Side-chain swaps in a minibinder against a DUF4440 domain-containing protein

Target sequence: MIGRTGTVGGAILAAAMTIAAPVSAAPEPAAAVEALVDRFDAARAAFDPTALAATLADDYVEISPVGTVDSRTAVLGFYAVDQRRPVPPMTHDERVVRIVGTTAFVTERKAITLPGGTTRTIRIGYVARRGGGGWRLVSAQYTPIPPPR

Starting binder sequence: NMNEEIKVAVVLYVYDKKGKFVGGLEEAVEMKRKDFKKFRKKVKKKAKKYEKKHNLRVKVFVFDPDNIDDEDFLKYLGFVP

Computed backbone of the complex, before any changes:
Amino acid sequence: MIGRTGTVGGAILAAAMTIAAPVSAAPEPAAAVEALVDRFDAARAAFDPTALAATLADDYVEISPVGTVDSRTAVLGFYAVDQRRPVPPMTHDERVVRIVGTTAFVTERKAITLPGGTTRTIRIGYVARRGGGGWRLVSAQYTPIPPPR
Amino acid sequence: NMNEEIKVAVVLYVYDKKGKFVGGLEEAVEMKRKDFKKFRKKVKKKAKKYEKKHNLRVKVFVFDPDNIDDEDFLKYLGFVP
């Protein structure tokens, strides 16, 4: 313990000990989780596997819209740079975030527009976990939404 | 209704033999629904010939917008290989 040798007045010592903490206010948990999902979406749209990997927990599992279970490694492979191609325009709505401790549950609807203007939608459920490096996705599950009859 | 006029979505993505994306086509084509399956077969057949002739790989998506196959749509979106 060295930095305490100050015979300096209590104000200097107090200032050193009360340094406007390097503690930045962490983002609100819900906002941080939404930002995580947005980074996940952006990385997939860009076919950026490094950015995508940064959003995924080591034990990430994806349940595809056709019922397959894909590992983290498989999903990263879907978005390898050599697979890059145009991404259809997409928007989302109906996003709900629910946080219990260090676990977050997110649901949303995505809308995708085909050439010619037809729009289709899919429901997505995510689970995220907060760790030392922030929030990461543990799972995503996709359920197609049938068009109205 | 097989006599209904539909706006078929056609998407072709072209990759070289190293797997790099090199070009694409997206368009809508109007036809009667009864002609859709024949049209789709024709597009896929022509794409296969193009692949062989030019030593390329072509991903082909052809959708009737009112009867989209979910597996093909998700492949189009990149959710599955």

The starting binder, 81 residues long, meets a largely nonpolar site on the DUF4440 domain-containing protein. Its second helix lies against target Pro65, Pro88, Ile112, Leu114 and Arg120, while its first strand and a nearby loop reach target Arg84, Arg85, Pro86 and Pro115. All structures and outcomes here are computed, and none has been tested experimentally. Each design is made from the best one so far, called the template, and compared with it.

Design 1. The complex bearing Ala28Met/Phe63Tyr/Leu74His is likely far looser than the starting one. No reliable pose emerges, so the new contacts are unknown. Binder Phe63 and Leu74 originally rest on target Leu114 and Pro65, respectively. Added polarity may suit these nonpolar partners poorly, but no single swap can be blamed.

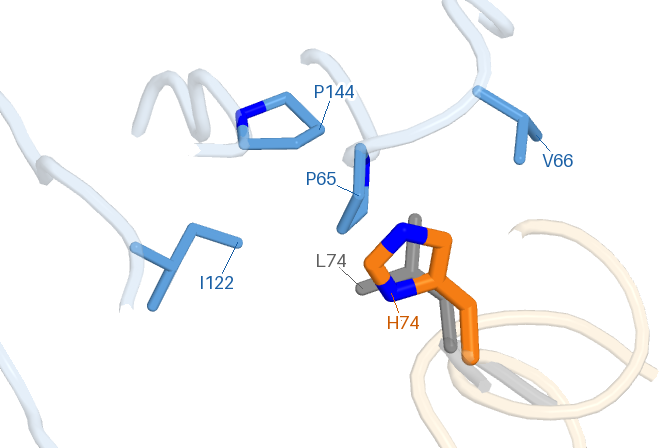
Leu74His near target Pro65, Val66, Ile122 and Pro144, with the old side chain gray, the new one orange and target residues blue. The close-ups each come from a single predicted structure, whose polar contacts are dashed; only those that persist from model to model count as bonds in the text.

Design 2. In silico, Tyr13Trp/Pro81Ala looks like a wash, and the template stays. Binder Trp13 covers target Arg85 and Pro86 as the tyrosine does, while the smaller Ala81 only grazes target Phe78, where the proline sits snugly. Either both swaps matter little or their effects cancel.

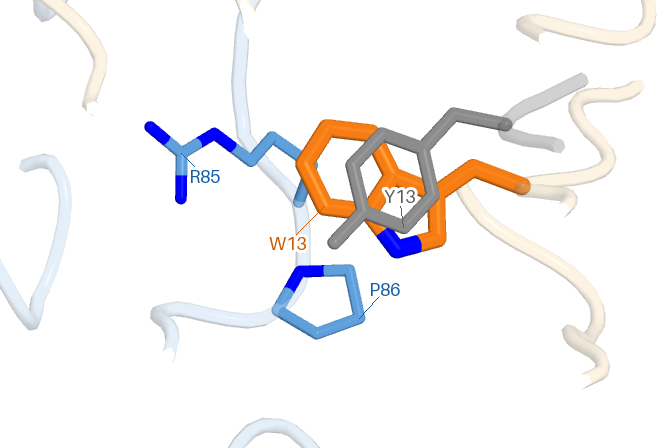
Tyr13Trp beside target Arg85 and Pro86.

Design 3. All told, the Tyr13Ile/Phe21Arg variant is predicted to bind more weakly. Binder Ile13 keeps target Arg85 and Pro86, but Arg21 retains only Pro86 from the Arg84–Pro86 stretch that the phenylalanine covers. Binder Lys59 also ends up near target Arg85. Lost aromatic surface and like-charge repulsion are plausible costs.

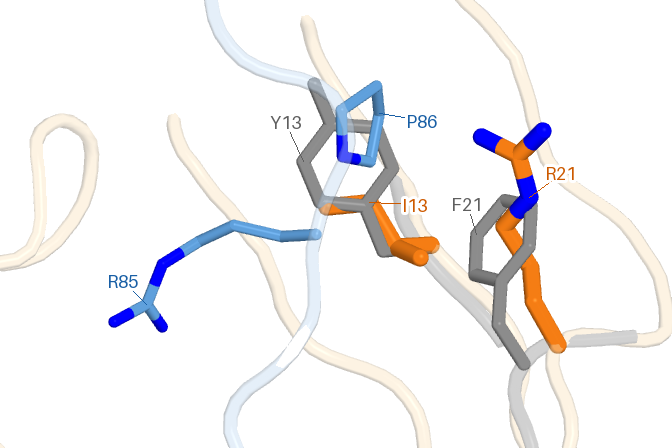
Phe21Arg and Tyr13Ile at target Arg85 and Pro86, with the old binder superimposed on the new pose.

Design 4. With Leu77Ile/Phe79Tyr, both in the second helix, the complex is likely tighter, and this becomes the template. Binder residue 77 keeps target Ile112 and trades Pro88 for Met90. Binder Tyr79 leaves target Arg44, keeps Pro65 and Tyr142, and adds Met90, Ile122 and Ile124. The pair appears to cover the target's hydrophobic strands more fully.

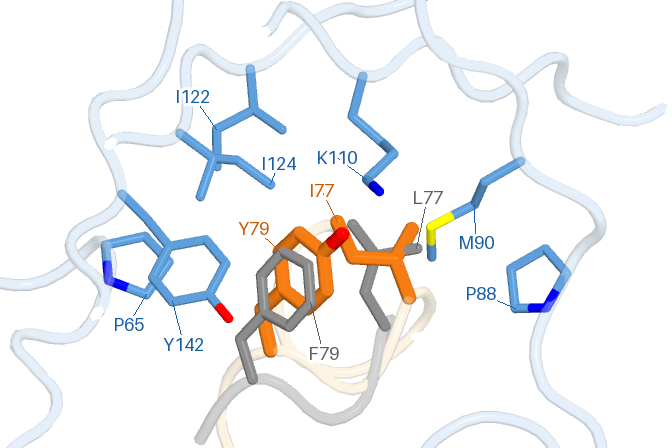
Phe79Tyr and Leu77Ile among target Pro65, Pro88, Met90, Lys110, Ile122, Ile124 and Tyr142.

Design 5. Modelled together, Glu26Ile/Glu27Arg/Tyr76Ile looks like a large downgrade. Binder Ile26 gains contact with target Pro86 and Pro115, and residue 27 stays marginal. Binder Ile76 keeps target Pro88 but loses the tyrosine's contact with Leu114 and its backbone hydrogen bond to Arg85. Binder Phe63 also leaves target Leu114, so uncovering that leucine may outweigh the new hydrogen bonds elsewhere.

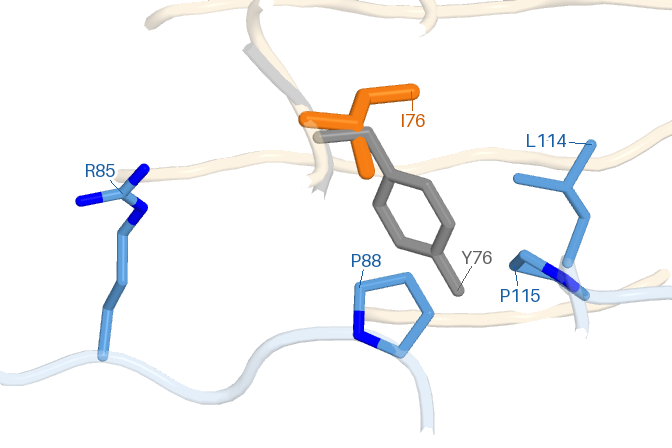
Tyr76Ile near target Arg85, Pro88, Leu114 and Pro115.

Design 6. The Tyr76His variant is expected to bind far more weakly. Binder His76 preserves the backbone hydrogen bond to target Arg85 and the contact with Pro88, but no longer reaches Leu114. This lone swap shows that the side chain matters, perhaps because a smaller, more polar ring covers the nonpolar patch poorly.

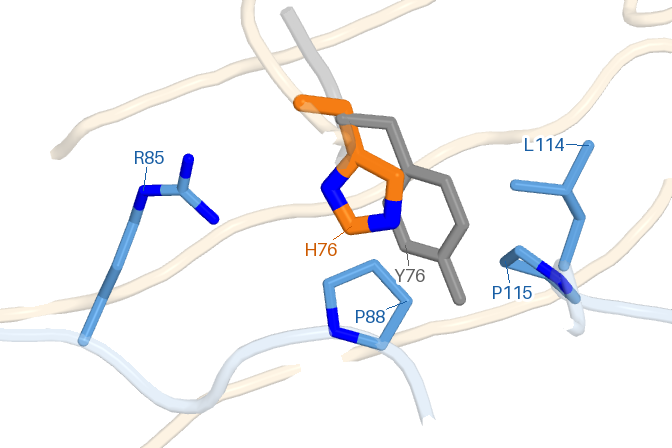
Tyr76His near target Arg85, Pro88, Leu114 and Pro115.

Design 7. Restoring the original residue with Ile77Leu likely loosens the complex. Binder Leu77 keeps target Ile112 and gains a backbone hydrogen bond to Arg85, but loses Met90, while binder Tyr79 slips off target Ile124. The two side chains are isomers, so shape probably explains the preference, and isoleucine earns some credit for design 4.

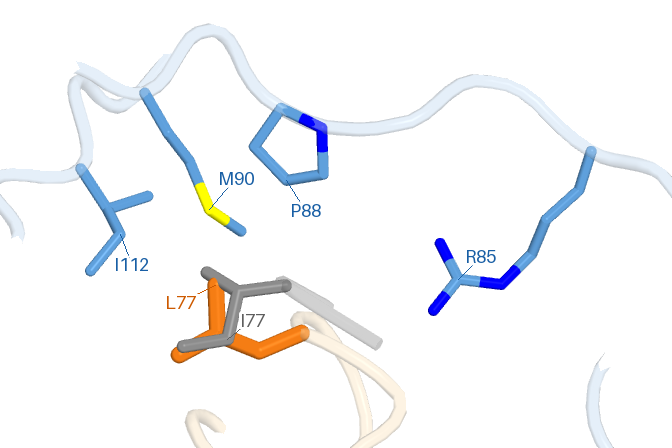
Ile77Leu near target Arg85, Pro88, Met90 and Ile112.

Design 8. In silico, Leu74Ser/Lys75Thr looks like a downgrade. Binder residue 74 still meets target Pro65, and residue 75 keeps its backbone hydrogen bond to target Arg85, so these contacts do not explain the result. Serine buries less nonpolar surface than leucine, and both new residues favor helices less, either of which could contribute.

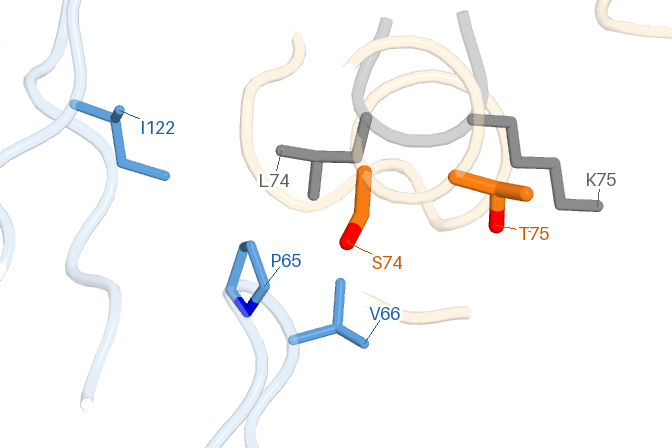
Leu74Ser and Lys75Thr with target Pro65, Val66 and Ile122.

Design 9. Overall, the Ile68Met/Tyr76Phe variant has weaker predicted binding. Binder Ile68 lies against target Leu114 and Arg120, whereas Met68 offers just a backbone hydrogen bond to Arg120. Binder Phe76 holds target Leu114 and Arg85 but shifts from Pro88 to Pro115, and binder Phe63 leaves target Leu114. Thinner coverage of that leucine may be the cost, though the two swaps cannot be separated.

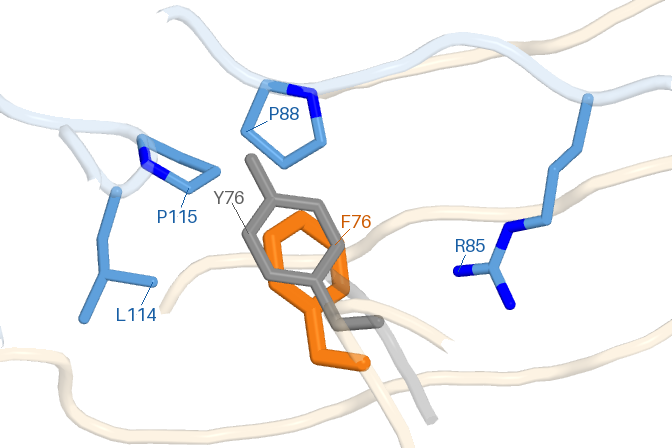
Tyr76Phe near target Arg85, Pro88, Leu114 and Pro115.

Design 10. The complex bearing Phe21Asp/Gly24Ile/Ile77Asp is likely much looser, and the binder finds no dependable pose. In the template, binder Phe21 covers target Arg85 and Pro86, Ile77 covers target Met90 and Ile112, and Gly24 makes no lasting contact. Burying a carboxylate at position 77 would be costly, although all three swaps remain suspects.

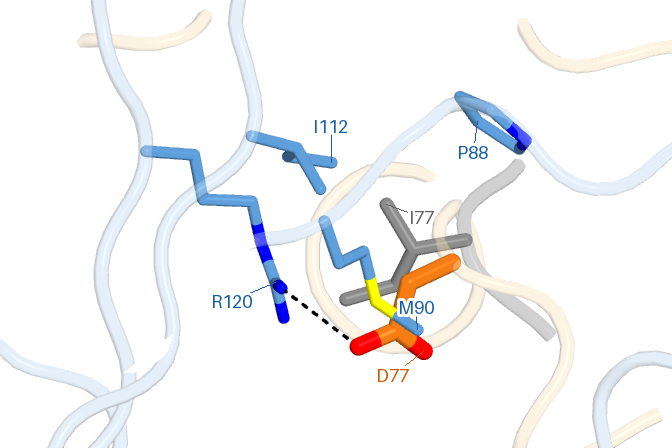
Ile77Asp near target Pro88, Met90, Ile112 and Arg120.

Design 11. By computation, Phe21His/Glu26Lys looks like a substantial downgrade. Binder His21 keeps target Pro86 but loses Arg85, and Lys26 gives up the glutamate's faint contact with target Pro115. As in design 3, binder Lys59 approaches target Arg85. Both designs replace Phe21 and add positive charge, which may sit badly against this arginine-bearing site.

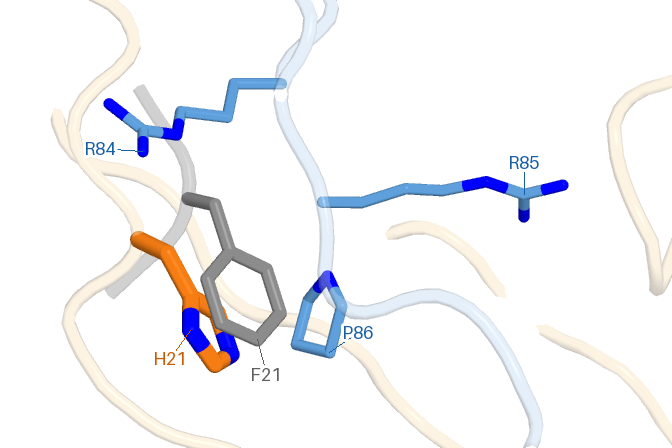
Phe21His beside target Arg84, Arg85 and Pro86.

Design 12. The Gly19Trp variant is predicted to bind more weakly. Binder residue 19, in a loop, merely brushes target Asp82 before and after, and binder Lys7 loses target Gly116. The contacts explain little; the loop may need glycine's backbone freedom, and the large ring finds no new partner.

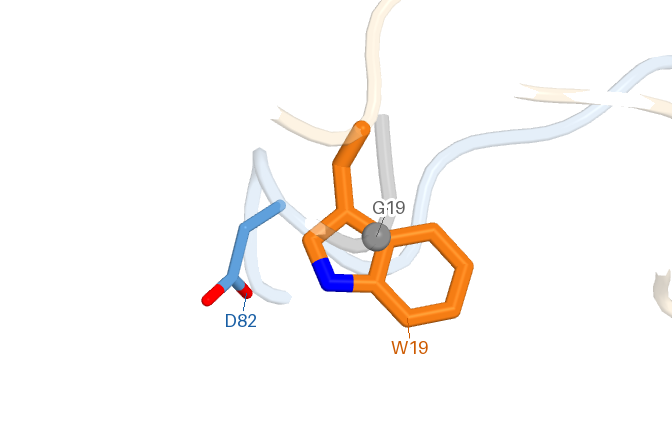
Gly19Trp near target Asp82.

Design 13. With Tyr13Trp/Pro65Val/Tyr79Leu, the complex is likely tighter, and all three swaps enter the template. Binder Trp13 adds target Arg85 to Pro86. Binder Val65 keeps target Thr118, adds Leu114 and forms a backbone hydrogen bond to Arg120, possibly using the amide hydrogen that proline lacks. Binder Leu79 keeps target Pro65, Ile122 and Tyr142 but releases Met90 and Ile124. Valine is an appealing explanation for the gain, but it is not tested alone.

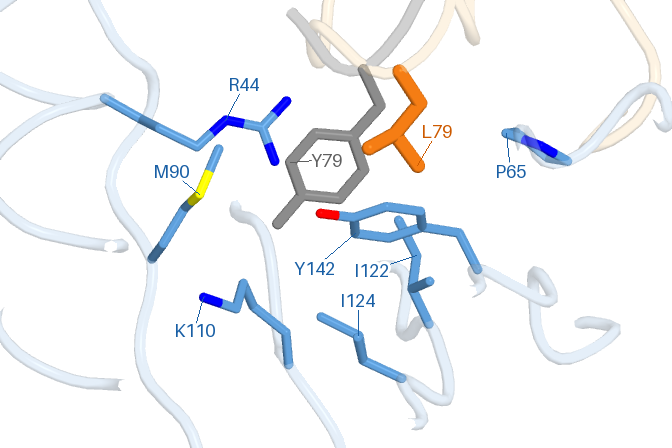
Tyr79Leu among target Arg44, Pro65, Met90, Lys110, Ile122, Ile124 and Tyr142.

Design 14. In silico, Gly78Lys looks like an upgrade, and it joins the template. The glycine, in the binder's second helix, only skims the target. The lysine lies along target Ser64, Pro65 and Phe78, hydrogen-bonds to Thr68 and forms a salt bridge with Asp70. Its hydrocarbon stem and charged tip thus both find partners, which probably outweighs binder Tyr76 losing target Pro88 and Pro115.

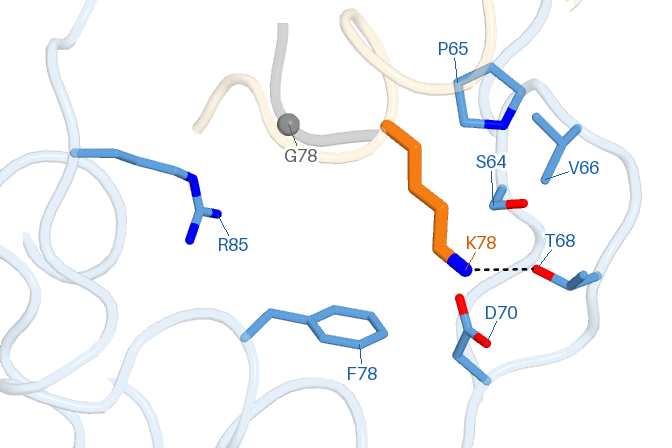
Gly78Lys with target Ser64, Pro65, Val66, Thr68, Asp70, Phe78 and Arg85.

Design 15. All told, the Ala9Phe/Tyr76Val variant is expected to bind far more weakly, and no trustworthy pose is found. In the template, binder Ala9 meets target Pro115 and Tyr76 meets target Leu114. Phenylalanine may crowd the first contact, and valine may be too short for the second.

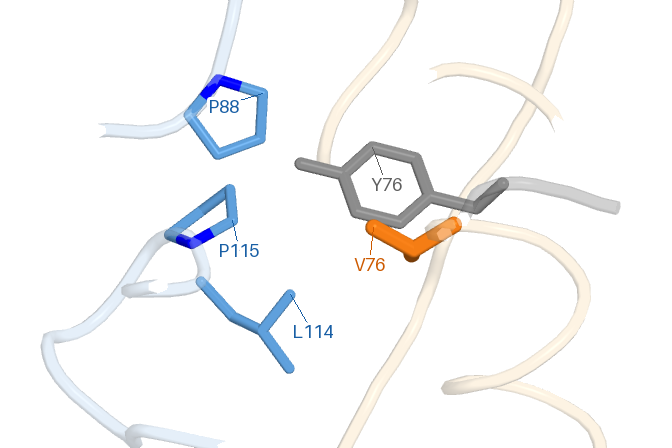
Tyr76Val near target Pro88, Leu114 and Pro115.

Design 16. The complex bearing Phe73Trp/Tyr76Leu/Val80Phe is likely far looser. Binder Trp73 keeps target Leu114 and Arg120, and Leu76 keeps Leu114. Binder Phe80 retains target Pro88 but loses Met90, Ile112 and the valine's backbone hydrogen bond to target Tyr79. The salt bridge from binder Asp66 to target Arg120 also breaks. The added bulk may unseat the helix and the loop after it.

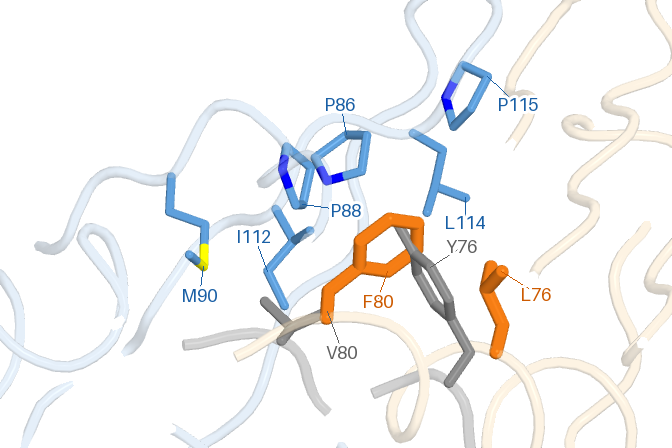
Val80Phe and Tyr76Leu near target Pro86, Pro88, Met90, Ile112, Leu114 and Pro115.

Design 17. When modelled, Phe73Asn/Val80Phe looks like a large downgrade. Binder Asn73 hydrogen-bonds to target Arg120 but leaves Leu114, and the binder's Asp66 salt bridge breaks. Binder Phe80 meets target Val87, Pro88 and Met90, yet again loses Ile112 and the bond to target Tyr79. The repeat suggests a poor fit for this ring, though both designs also replace Phe73.

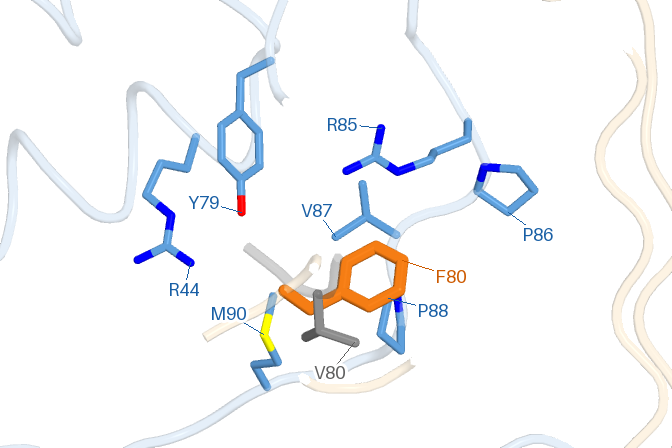
Val80Phe near target Arg44, Tyr79, Arg85, Pro86, Val87, Pro88 and Met90.

Design 18. The Lys7Asp/Glu27Asp/Val65Ser variant has weaker predicted binding. Binder residues 7 and 27 remain at the fringe of the interface. Binder Ser65 keeps target Thr118 and the backbone bond to Arg120 but loses Leu114, as does binder Tyr76. This hints that valine's nonpolar side chain contributes beyond the backbone bond.

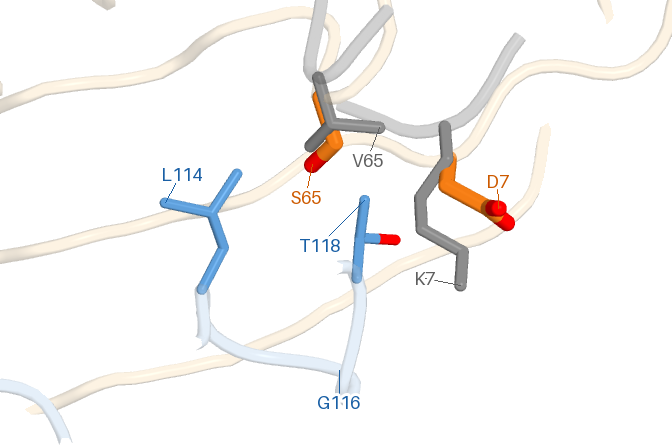
Val65Ser and Lys7Asp near target Leu114, Gly116 and Thr118.

Design 19. With Val11Ile/Ile68Asp, the complex is likely about as tight as the template's, which is kept. Binder Ile11 makes firmer contact with target Pro115, while Asp68 keeps target Pro146 and Pro147 but loses Pro144. The binder's Asp66 salt bridge and Phe73 contact with target Leu114 also disappear, so gains and losses may offset each other.

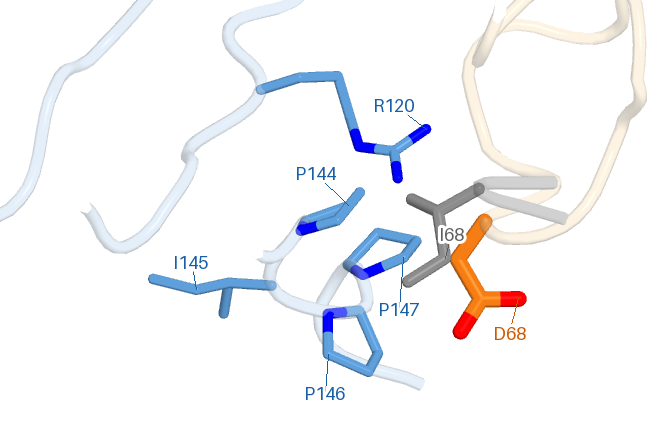
Ile68Asp near target Arg120, Pro144, Ile145, Pro146 and Pro147.

Design 14 is the best overall. It carries Tyr13Trp/Pro65Val/Leu77Ile/Gly78Lys/Phe79Leu relative to the start and is predicted to bind far more strongly, with a confidently modelled interface.

Final binder sequence: NMNEEIKVAVVLWVYDKKGKFVGGLEEAVEMKRKDFKKFRKKVKKKAKKYEKKHNLRVKVFVFDVDNIDDEDFLKYIKLVP

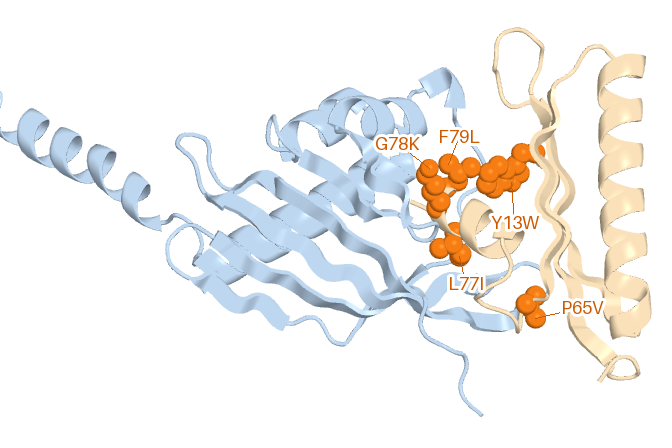
The final complex, with the target pale blue, the binder pale orange and side chains that differ from the start as orange spheres.

The predictions favor nonpolar coverage of target Leu114, supplied by binder Phe63, Val65, Phe73 and Tyr76, with tyrosine preferred at 76 in every comparison. They favor isoleucine over leucine at binder position 77, against target Ile112, and a compact Val80 against target Pro88, Met90 and Ile112. Binder Leu74 rests on target Pro65, and aromatic rings at binder positions 13 and 21 suit the target's Arg85–Pro86 loop.

Charge is favored where it has a partner: binder Lys78 reaches target Thr68 and Asp70, and binder Asp66 pairs with target Arg120. The clearest swaps to avoid are histidine at binder position 76 and tryptophan in place of Gly19. On the weaker evidence of combined swaps, the predictions also disfavor polar replacements for binder residues 21, 65, 73, 74 and 77, a bulky ring at 80, and extra positive charge near target Arg85.